The starting design is an 81-residue helical minibinder set against the strands and loops of a DUF2147 domain-containing protein from Fulvitalea axinellae. All structures and binding outcomes here are computed, not measured.

Target sequence: MRNFLSVFFVLFASVSFAGNPKSKGIAGQWDIKGQNYTAIYQMDAYRGKYYGRLIEYTQAGKTIKGGKEDYFISDVQKSKGGGFIGKFYTPDGKEHKFTLTWKSDTELEAKIDIGGKISVEQWTKRK

Starting binder: SKELADKIFNIIKDYMEKKEGPGKFKVSDFPGLFSIIRIANIYKDNPEELLKEIKKFENYEGFDEEDRKVLKEVIKLIKES

Folding the sequences together gives this model.
Amino acid sequence: MRNFLSVFFVLFASVSFAGNPKSKGIAGQWDIKGQNYTAIYQMDAYRGKYYGRLIEYTQAGKTIKGGKEDYFISDVQKSKGGGFIGKFYTPDGKEHKFTLTWKSDTELEAKIDIGGKISVEQWTKRK
Amino acid sequence: SKELADKIFNIIKDYMEKKEGPGKFKVSDFPGLFSIIRIANIYKDNPEELLKEIKKFENYEGFDEEDRKVLKEVIKLIKES
Repeated sequence: MRNFLSVFFVLFASVSFAGNPKSKGIAGQWDIKGQNYTAIYQMDAYRGKYYGRLIEYTQAGKTIKGGKEDYFISDVQKSKGGGFIGKFYTPDGKEHKFTLTWKSDTELEAKIDIGGKISVEQWTKRK
Repeated sequence: SKELADKIFNIIKDYMEKKEGPGKFKVSDFPGLFSIIRIANIYKDNPEELLKEIKKFENYEGFDEEDRKVLKEVIKLIKES
């Protein structure tokens, strides 16, 4: 059984333009540097929120591709502090809180609370 | 440690490749096993807490019998680390 549990909405925000010029939004592709891995995420805007899917994941010199419907970040919206707050899903169906904080015009720091441990990622905007 | 996390990653990636073929699988084909990869990176420096988190997958409904054998292999590796 290889069915994914993370498909809880239809992908249609992909028509939103990468690099939306109207705001300091987060739509588009991001290079991700984790503690022991790198990745690429696609953030799609939809109805005032953002949703993220995995494009690829690289660890130990080996790369695994994401599928077009591998959404695992949802309901990301602006927070009062000028960053973002949203939901991160592990495939077991558990929801985790996740925040994004601006480090520069093109860089975000993500913090993901998994089981009481904070996972940190550095996000750099791709072109 | 990084070595433990990478060994877990390699065990799981080798299984994925054997089952679907090299370059012919995606993360969404193996969601539970990819969660284990992420958790191992988060808890790589605390094997006791890592074991606790990984054992929660013994009851994950998304695993078939082959996936569960991989889970047992990962658990054994953590206990031996």

On binder helix 1, Phe9 lies across the target stretch from Tyr57 to Ile64. The next loop pairs with the target backbone through Val27, and helix 2 supplies hydrogen bonds through Arg38 and Asn41. Each round mutates the current lead, initially this design. Residues belong to the binder unless marked as the target's.

## Round 1: p.Phe9Ser + p.Ser28Tyr

Predicted binding is far weaker with this pair. Phe9 had rested against target Tyr57, Gln59, Ala60, Lys62 and Ile64, while Ser28 hydrogen-bonded to target Asp70. The variant cannot be placed reliably, so lost aromatic packing and a crowded loop are only possible causes.

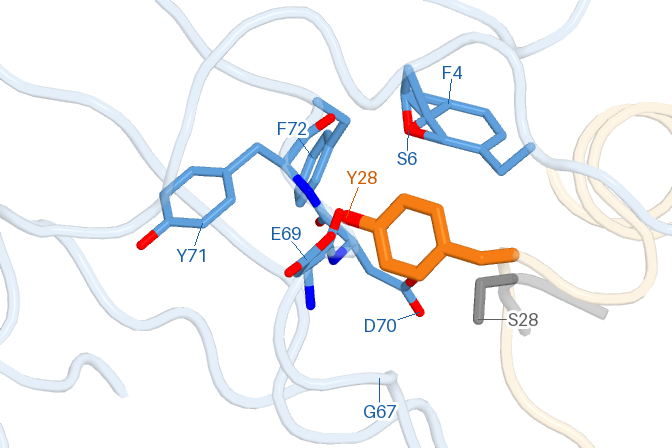
Overlaid on the earlier pose, p.Ser28Tyr appears with the old side chain gray, the new one orange and target residues, including Gly67 and Asp70, blue. Each close-up shows one of several predicted models, with close polar atoms joined by dashes; a bond that most other predictions lack is treated as absent in the text.

## Round 2: p.Phe30Gln

The modelled interface deteriorates sharply. Phe30, in the loop before helix 2, has no persistent target contact, yet glutamine leaves the binder without a dependable placement. The ring may support the binder's own fold.

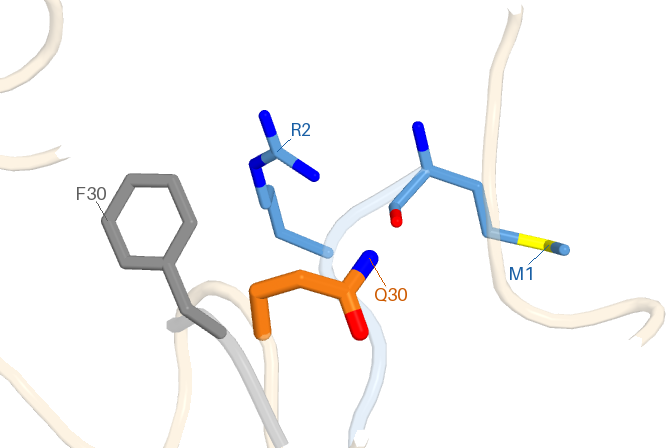
The p.Phe30Gln variant is overlaid on the earlier pose beside target Met1 and Arg2.

## Round 3: p.Asp29Ile

This variant is inferior by the score. Neither loop residue steadily touches the target, but Phe9 loses contact with target Ala60, and Val27 with target Ile64. A branched hydrophobic residue may reshape the loop and shift the binder.

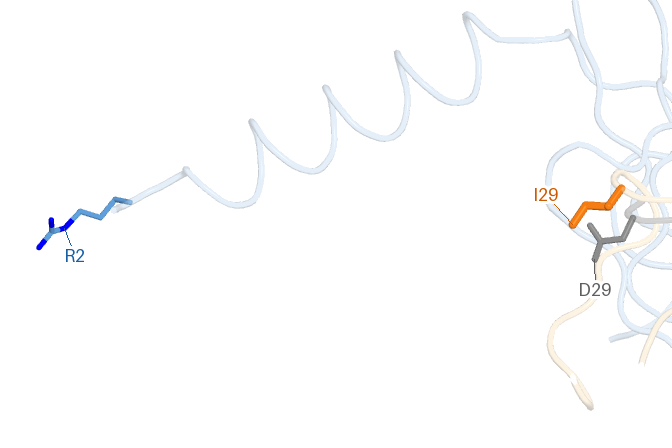
Mutation p.Asp29Ile is shown with target Arg2.

## Round 4: p.Lys2Thr + p.Phe9Trp

Together, these helix 1 mutations weaken predicted binding. Position 2 only grazes target Asn36 either way. Trp9 gains a hydrogen bond to the backbone of target Gln59 but loses packing against target Ala60. The larger ring may fit less well, though its effect is not isolated.

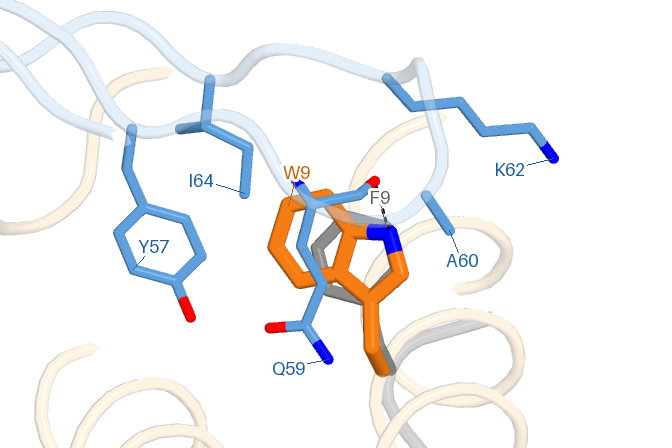
Target Tyr57, Gln59, Ala60, Lys62 and Ile64 accompany p.Phe9Trp.

## Round 5: p.Ile37Thr + p.Glu61Gln

The modelled interface deteriorates. On helix 2, Thr37 still meets target Tyr57, while loop position 61 has no lasting contact before or after. Lys2 gains a hydrogen bond to target Asn36, and Phe9 loses target Ala60. Threonine may offer the tyrosine ring too little nonpolar surface.

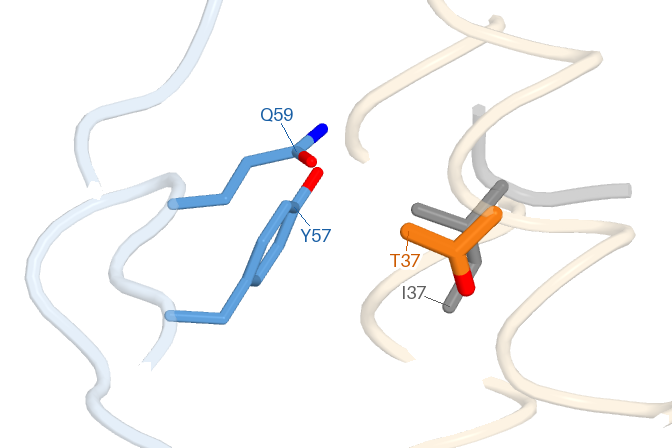
Mutation p.Ile37Thr appears beside target Tyr57 and Gln59.

## Round 6: p.Ser28Asp + p.Phe30Trp

By the score, this pair is far inferior, and no reliable pose emerges. Aspartate would put a negative charge where Ser28 hydrogen-bonded to target Asp70, and tryptophan might disrupt the loop's internal packing. Either could be responsible.

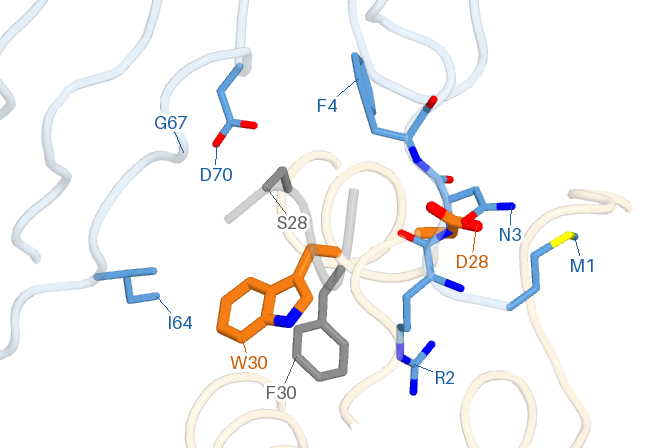
Overlaid on the earlier pose, p.Ser28Asp + p.Phe30Trp appears with target residues including Ile64, Gly67 and Asp70.

## Round 7: p.Lys13Tyr

Predicted binding is stronger, and the variant becomes the current lead. Like the lysine, Tyr13 on helix 1 lies against target Lys62 and Ile64, and neighbouring Asp14 now forms a salt bridge with target Lys62. The ring plausibly covers this patch well while removing a positive charge beside the target's lysine.

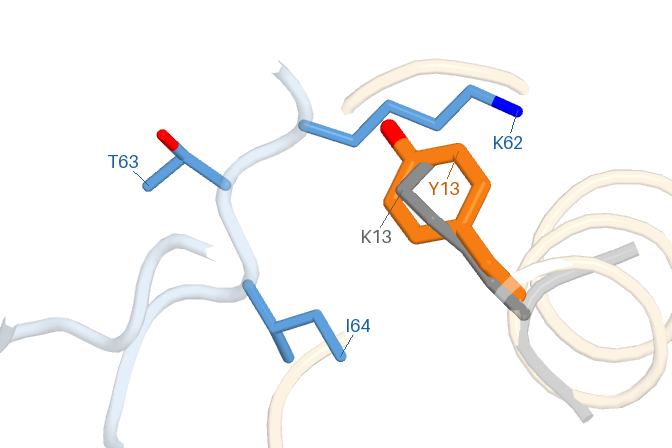
Mutation p.Lys13Tyr is shown with target Lys62, Thr63 and Ile64.

## Round 8: p.Tyr43Trp

Predicted binding is essentially unchanged, so Tyr43 stays. At the end of helix 2, tryptophan keeps the packing against target Lys117 but drops the hydrogen bond to the backbone of target Ile114. That bond appears dispensable when a large ring remains.

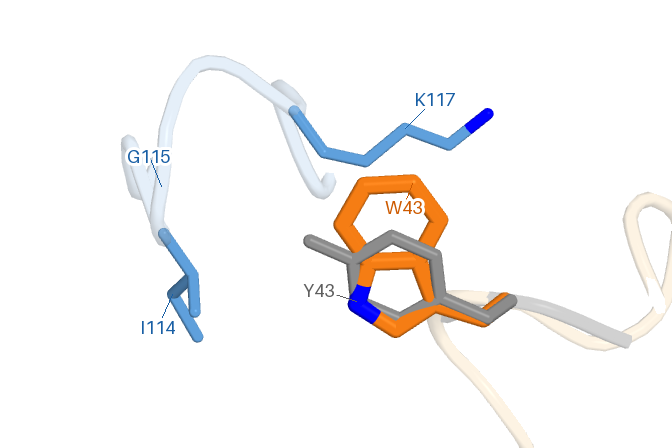
Target Ile114, Gly115 and Lys117 are drawn around p.Tyr43Trp.

## Round 9: p.Phe25Met + p.Ile42Ala

The modelled interface improves, and both mutations join Tyr13 in the current lead. Loop residue Phe25 had leaned on target Ile64, which methionine only brushes. On helix 2, Ala42 keeps target Ile114 but gives up target Lys117 and Ser119.

Tyr43 now also packs against target Ile114 and hydrogen-bonds to the backbone of target Gly115. Ser35 gains a hydrogen bond to target Asp92, while Asp6 loses one to target Asn36. Less bulk may let helix 2 settle closer, but neither mutation can be credited alone.

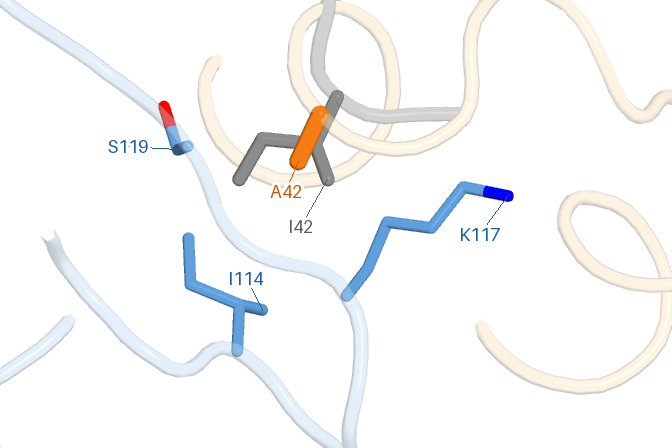
Mutation p.Ile42Ala appears with target Ile114, Lys117 and Ser119.

## Round 10: p.Glu73Lys

The charge reversal is about level by the score and is not kept. Neither side chain on helix 4 makes a steady target contact, which probably explains the indifference.

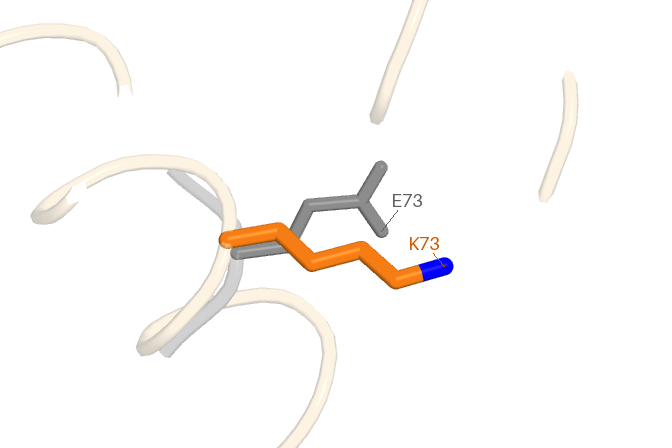
Mutation p.Glu73Lys has no target residue near enough to draw.

## Round 11: p.Tyr43Lys

Lysine makes predicted binding weaker. It retains the hydrogen bond to the backbone of target Gly115, but loses the one to target Ile114 and the packing against target Ile114 and Lys117. A flexible, positive chain seems a poor substitute for a ring beside the target's lysine.

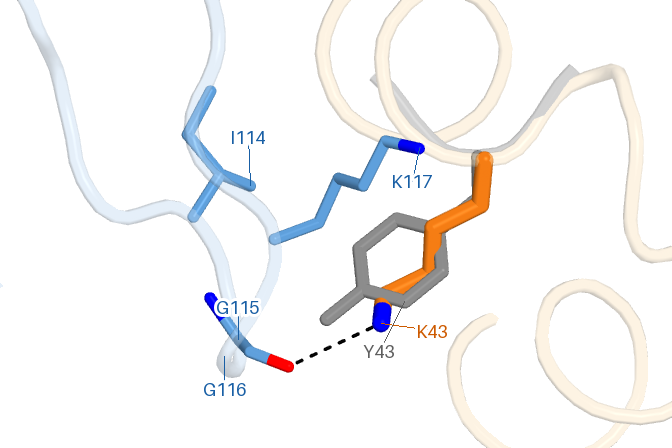
Target residues Ile114 through Lys117 accompany p.Tyr43Lys.

## Round 12: p.Val27Ser

The modelled interface holds about steady, and the lead keeps valine. Serine gives up packing against target Leu54 and Ile64, preserves the backbone hydrogen bond with target Lys65, and adds a hydrogen bond to target Asp70. The backbone pairing may matter more than the side chain.

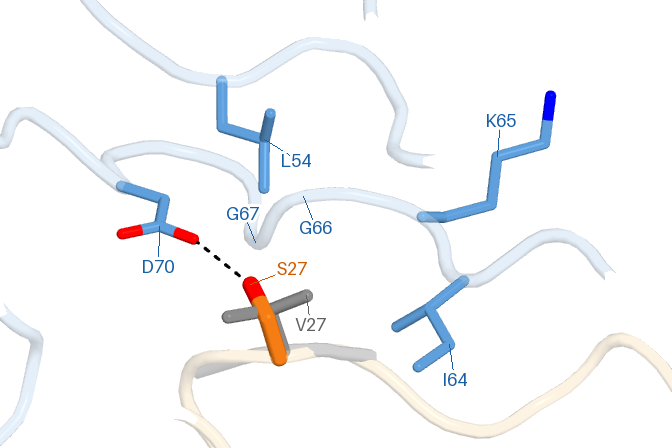
Mutation p.Val27Ser is shown with target residues including Leu54, Ile64, Lys65 and Asp70.

## Round 13: p.Pro31Leu + p.Arg38Lys

This helix 2 pair proves inferior by the score. Leu31 still touches target Pro91. Arg38 had hydrogen-bonded to target Tyr41, lain against target Phe88 and formed a salt bridge with target Glu121, whereas lysine makes only glancing contacts. Losing arginine's reach and flat charged group is the likelier cause, although replacing proline may contribute.

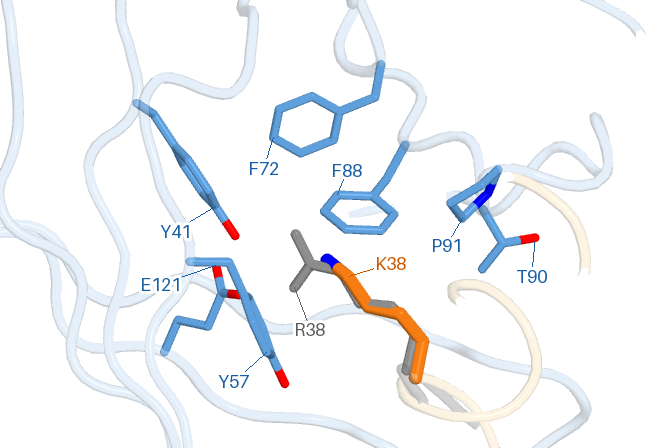
Mutation p.Arg38Lys appears among target residues including Tyr41, Phe88 and Glu121.

## Round 14: p.Met16Pro + p.Val27Leu

Predicted binding becomes much weaker. Both positions lose their packing against target Ile64, though Leu27 keeps target Leu54 and the backbone bond to target Lys65. Proline, which lacks an amide hydrogen, may also distort helix 1.

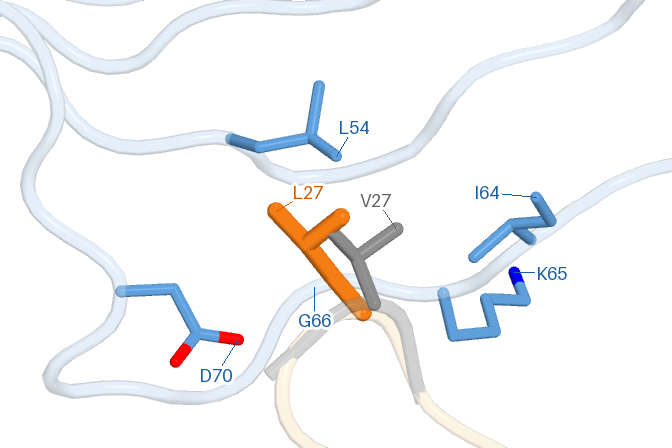
Target Leu54, Ile64, Lys65, Gly66 and Asp70 are drawn around p.Val27Leu.

## Round 15: p.Tyr43Trp

On the newer lead, tryptophan again leaves predicted binding about the same and is not adopted. Of tyrosine's hydrogen bonds to the backbone of target Ile114 and Gly115, it keeps the first, and it lies along target Gly115, Gly116 and Lys117. Either ring seems to suit this turn.

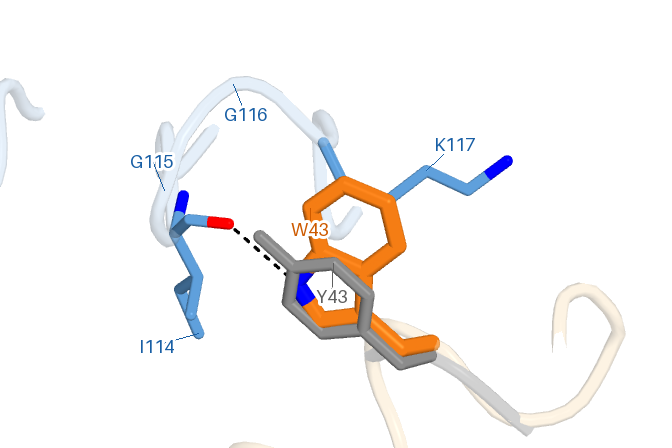
Mutation p.Tyr43Trp appears beside target Ile114 through Lys117.

## Round 16: p.Lys26Val

The variant is comparable by the score, so Lys26 remains. Both residues merely skim target Ile64, Lys65 and Gly67, with valine also grazing target Gly66. This loop side chain seems to contribute little.

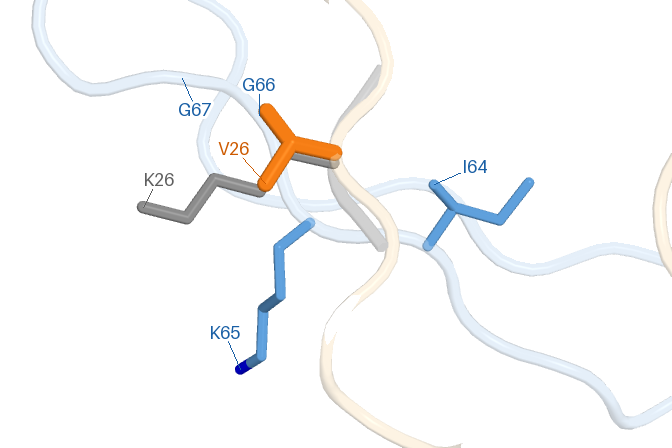
Target Ile64 through Gly67 accompany p.Lys26Val.

## Round 17: p.Phe9Tyr

With the added hydroxyl, the modelled interface deteriorates. Tyr9 hydrogen-bonds to the backbone of target Lys62 but, like Trp9 earlier, loses target Ala60. The new bond may not repay the cost of shifting the ring or burying a polar group.

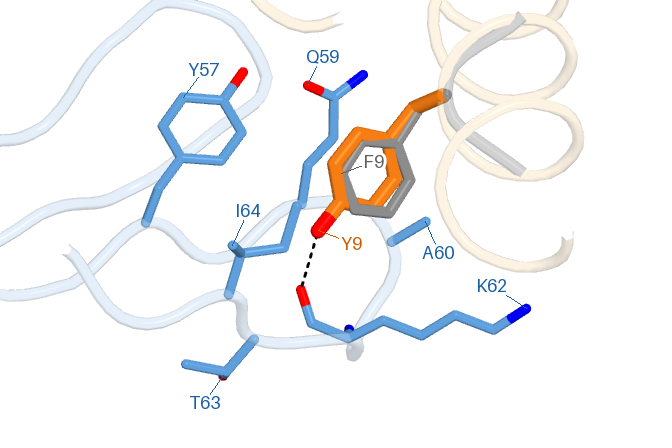
Mutation p.Phe9Tyr is shown with target residues including Tyr57, Ala60 and Lys62.

## Round 18: p.Tyr13Glu + p.Ser35Gly

Predicted binding is far weaker. Glu13 still lies against target Lys62 and Ile64, even forming a salt bridge with the former. Gly35 loses serine's hydrogen bonds and packing with target Asp92, and Phe34 loses target Ile64. The missing ring, the lost bonds and a more flexible helix 2 could all contribute.

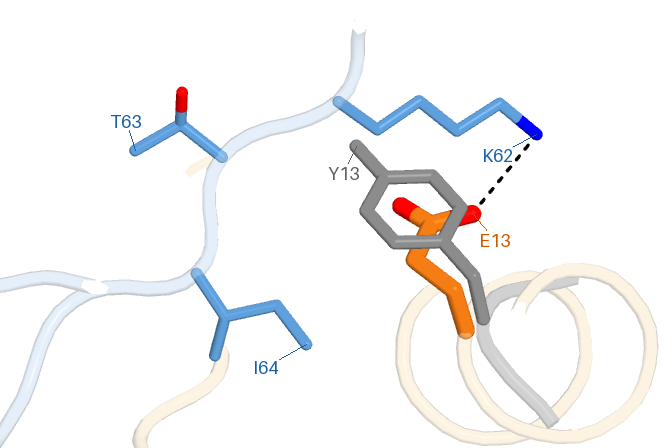
Target Lys62, Thr63 and Ile64 are drawn beside p.Tyr13Glu.

## Round 19: p.Val27Ala

Alanine makes little difference by the score and is not retained. It loses valine's packing against target Leu54 and Ile64 but keeps the backbone bond to target Lys65. As with serine, this suggests that the packing is expendable.

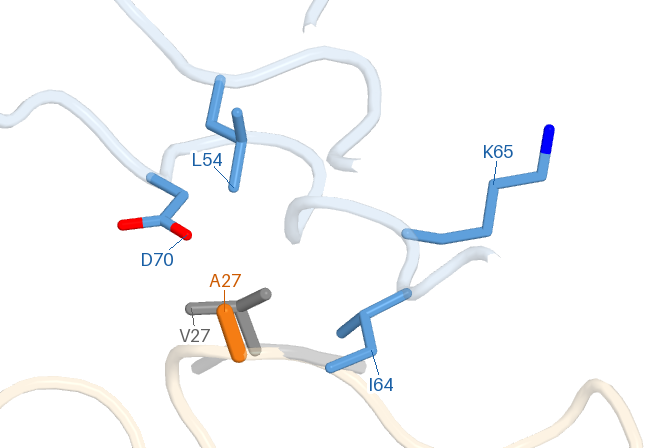
Mutation p.Val27Ala appears with target Leu54, Ile64, Lys65 and Asp70.

## The final design

The best design overall carries p.Lys13Tyr + p.Phe25Met + p.Ile42Ala. Its predicted binding is far stronger than the starting design's, and its interface is modelled with confidence.

Final binder: SKELADKIFNIIYDYMEKKEGPGKMKVSDFPGLFSIIRIANAYKDNPEELLKEIKKFENYEGFDEEDRKVLKEVIKLIKES

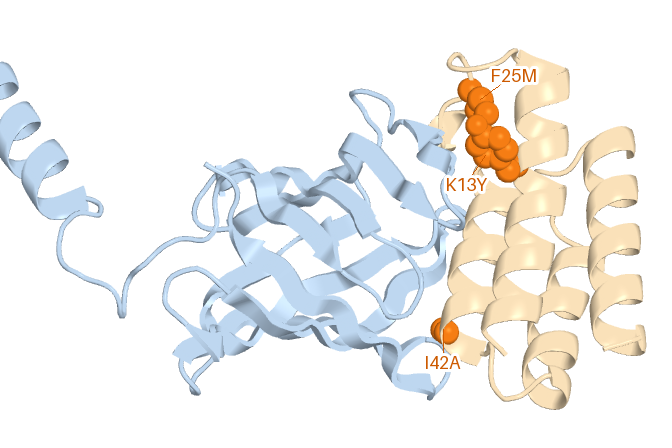
The final complex shows the target in pale blue, the binder in pale orange and the mutated side chains as orange spheres.

## What this target wants

On helix 1, the predictions favor aromatic cover for target Lys62 and Ile64: phenylalanine at position 9 and tyrosine at 13, with Asp14 supplying a salt bridge.

On helix 2, they favor Ser35 against target Asp92, Ile37 against target Tyr57, Arg38 reaching target Glu121 and a small residue at 42, although each was varied only in a pair. Position 43 does well with tyrosine or tryptophan. Phe34 packs against target Tyr57 and Asn41 hydrogen-bonds to target Asn36, Tyr57 and Gln59, but neither was varied.

In the connecting loop, position 27 pairs with the target backbone whether valine, serine or alanine, while Ser28, Asp29 and Phe30 are best left alone. The predictions argue against tyrosine at 9 and lysine at 43 and, from paired mutations, against serine or tryptophan at 9, glutamate at 13, proline at 16, glycine at 35 and lysine at 38.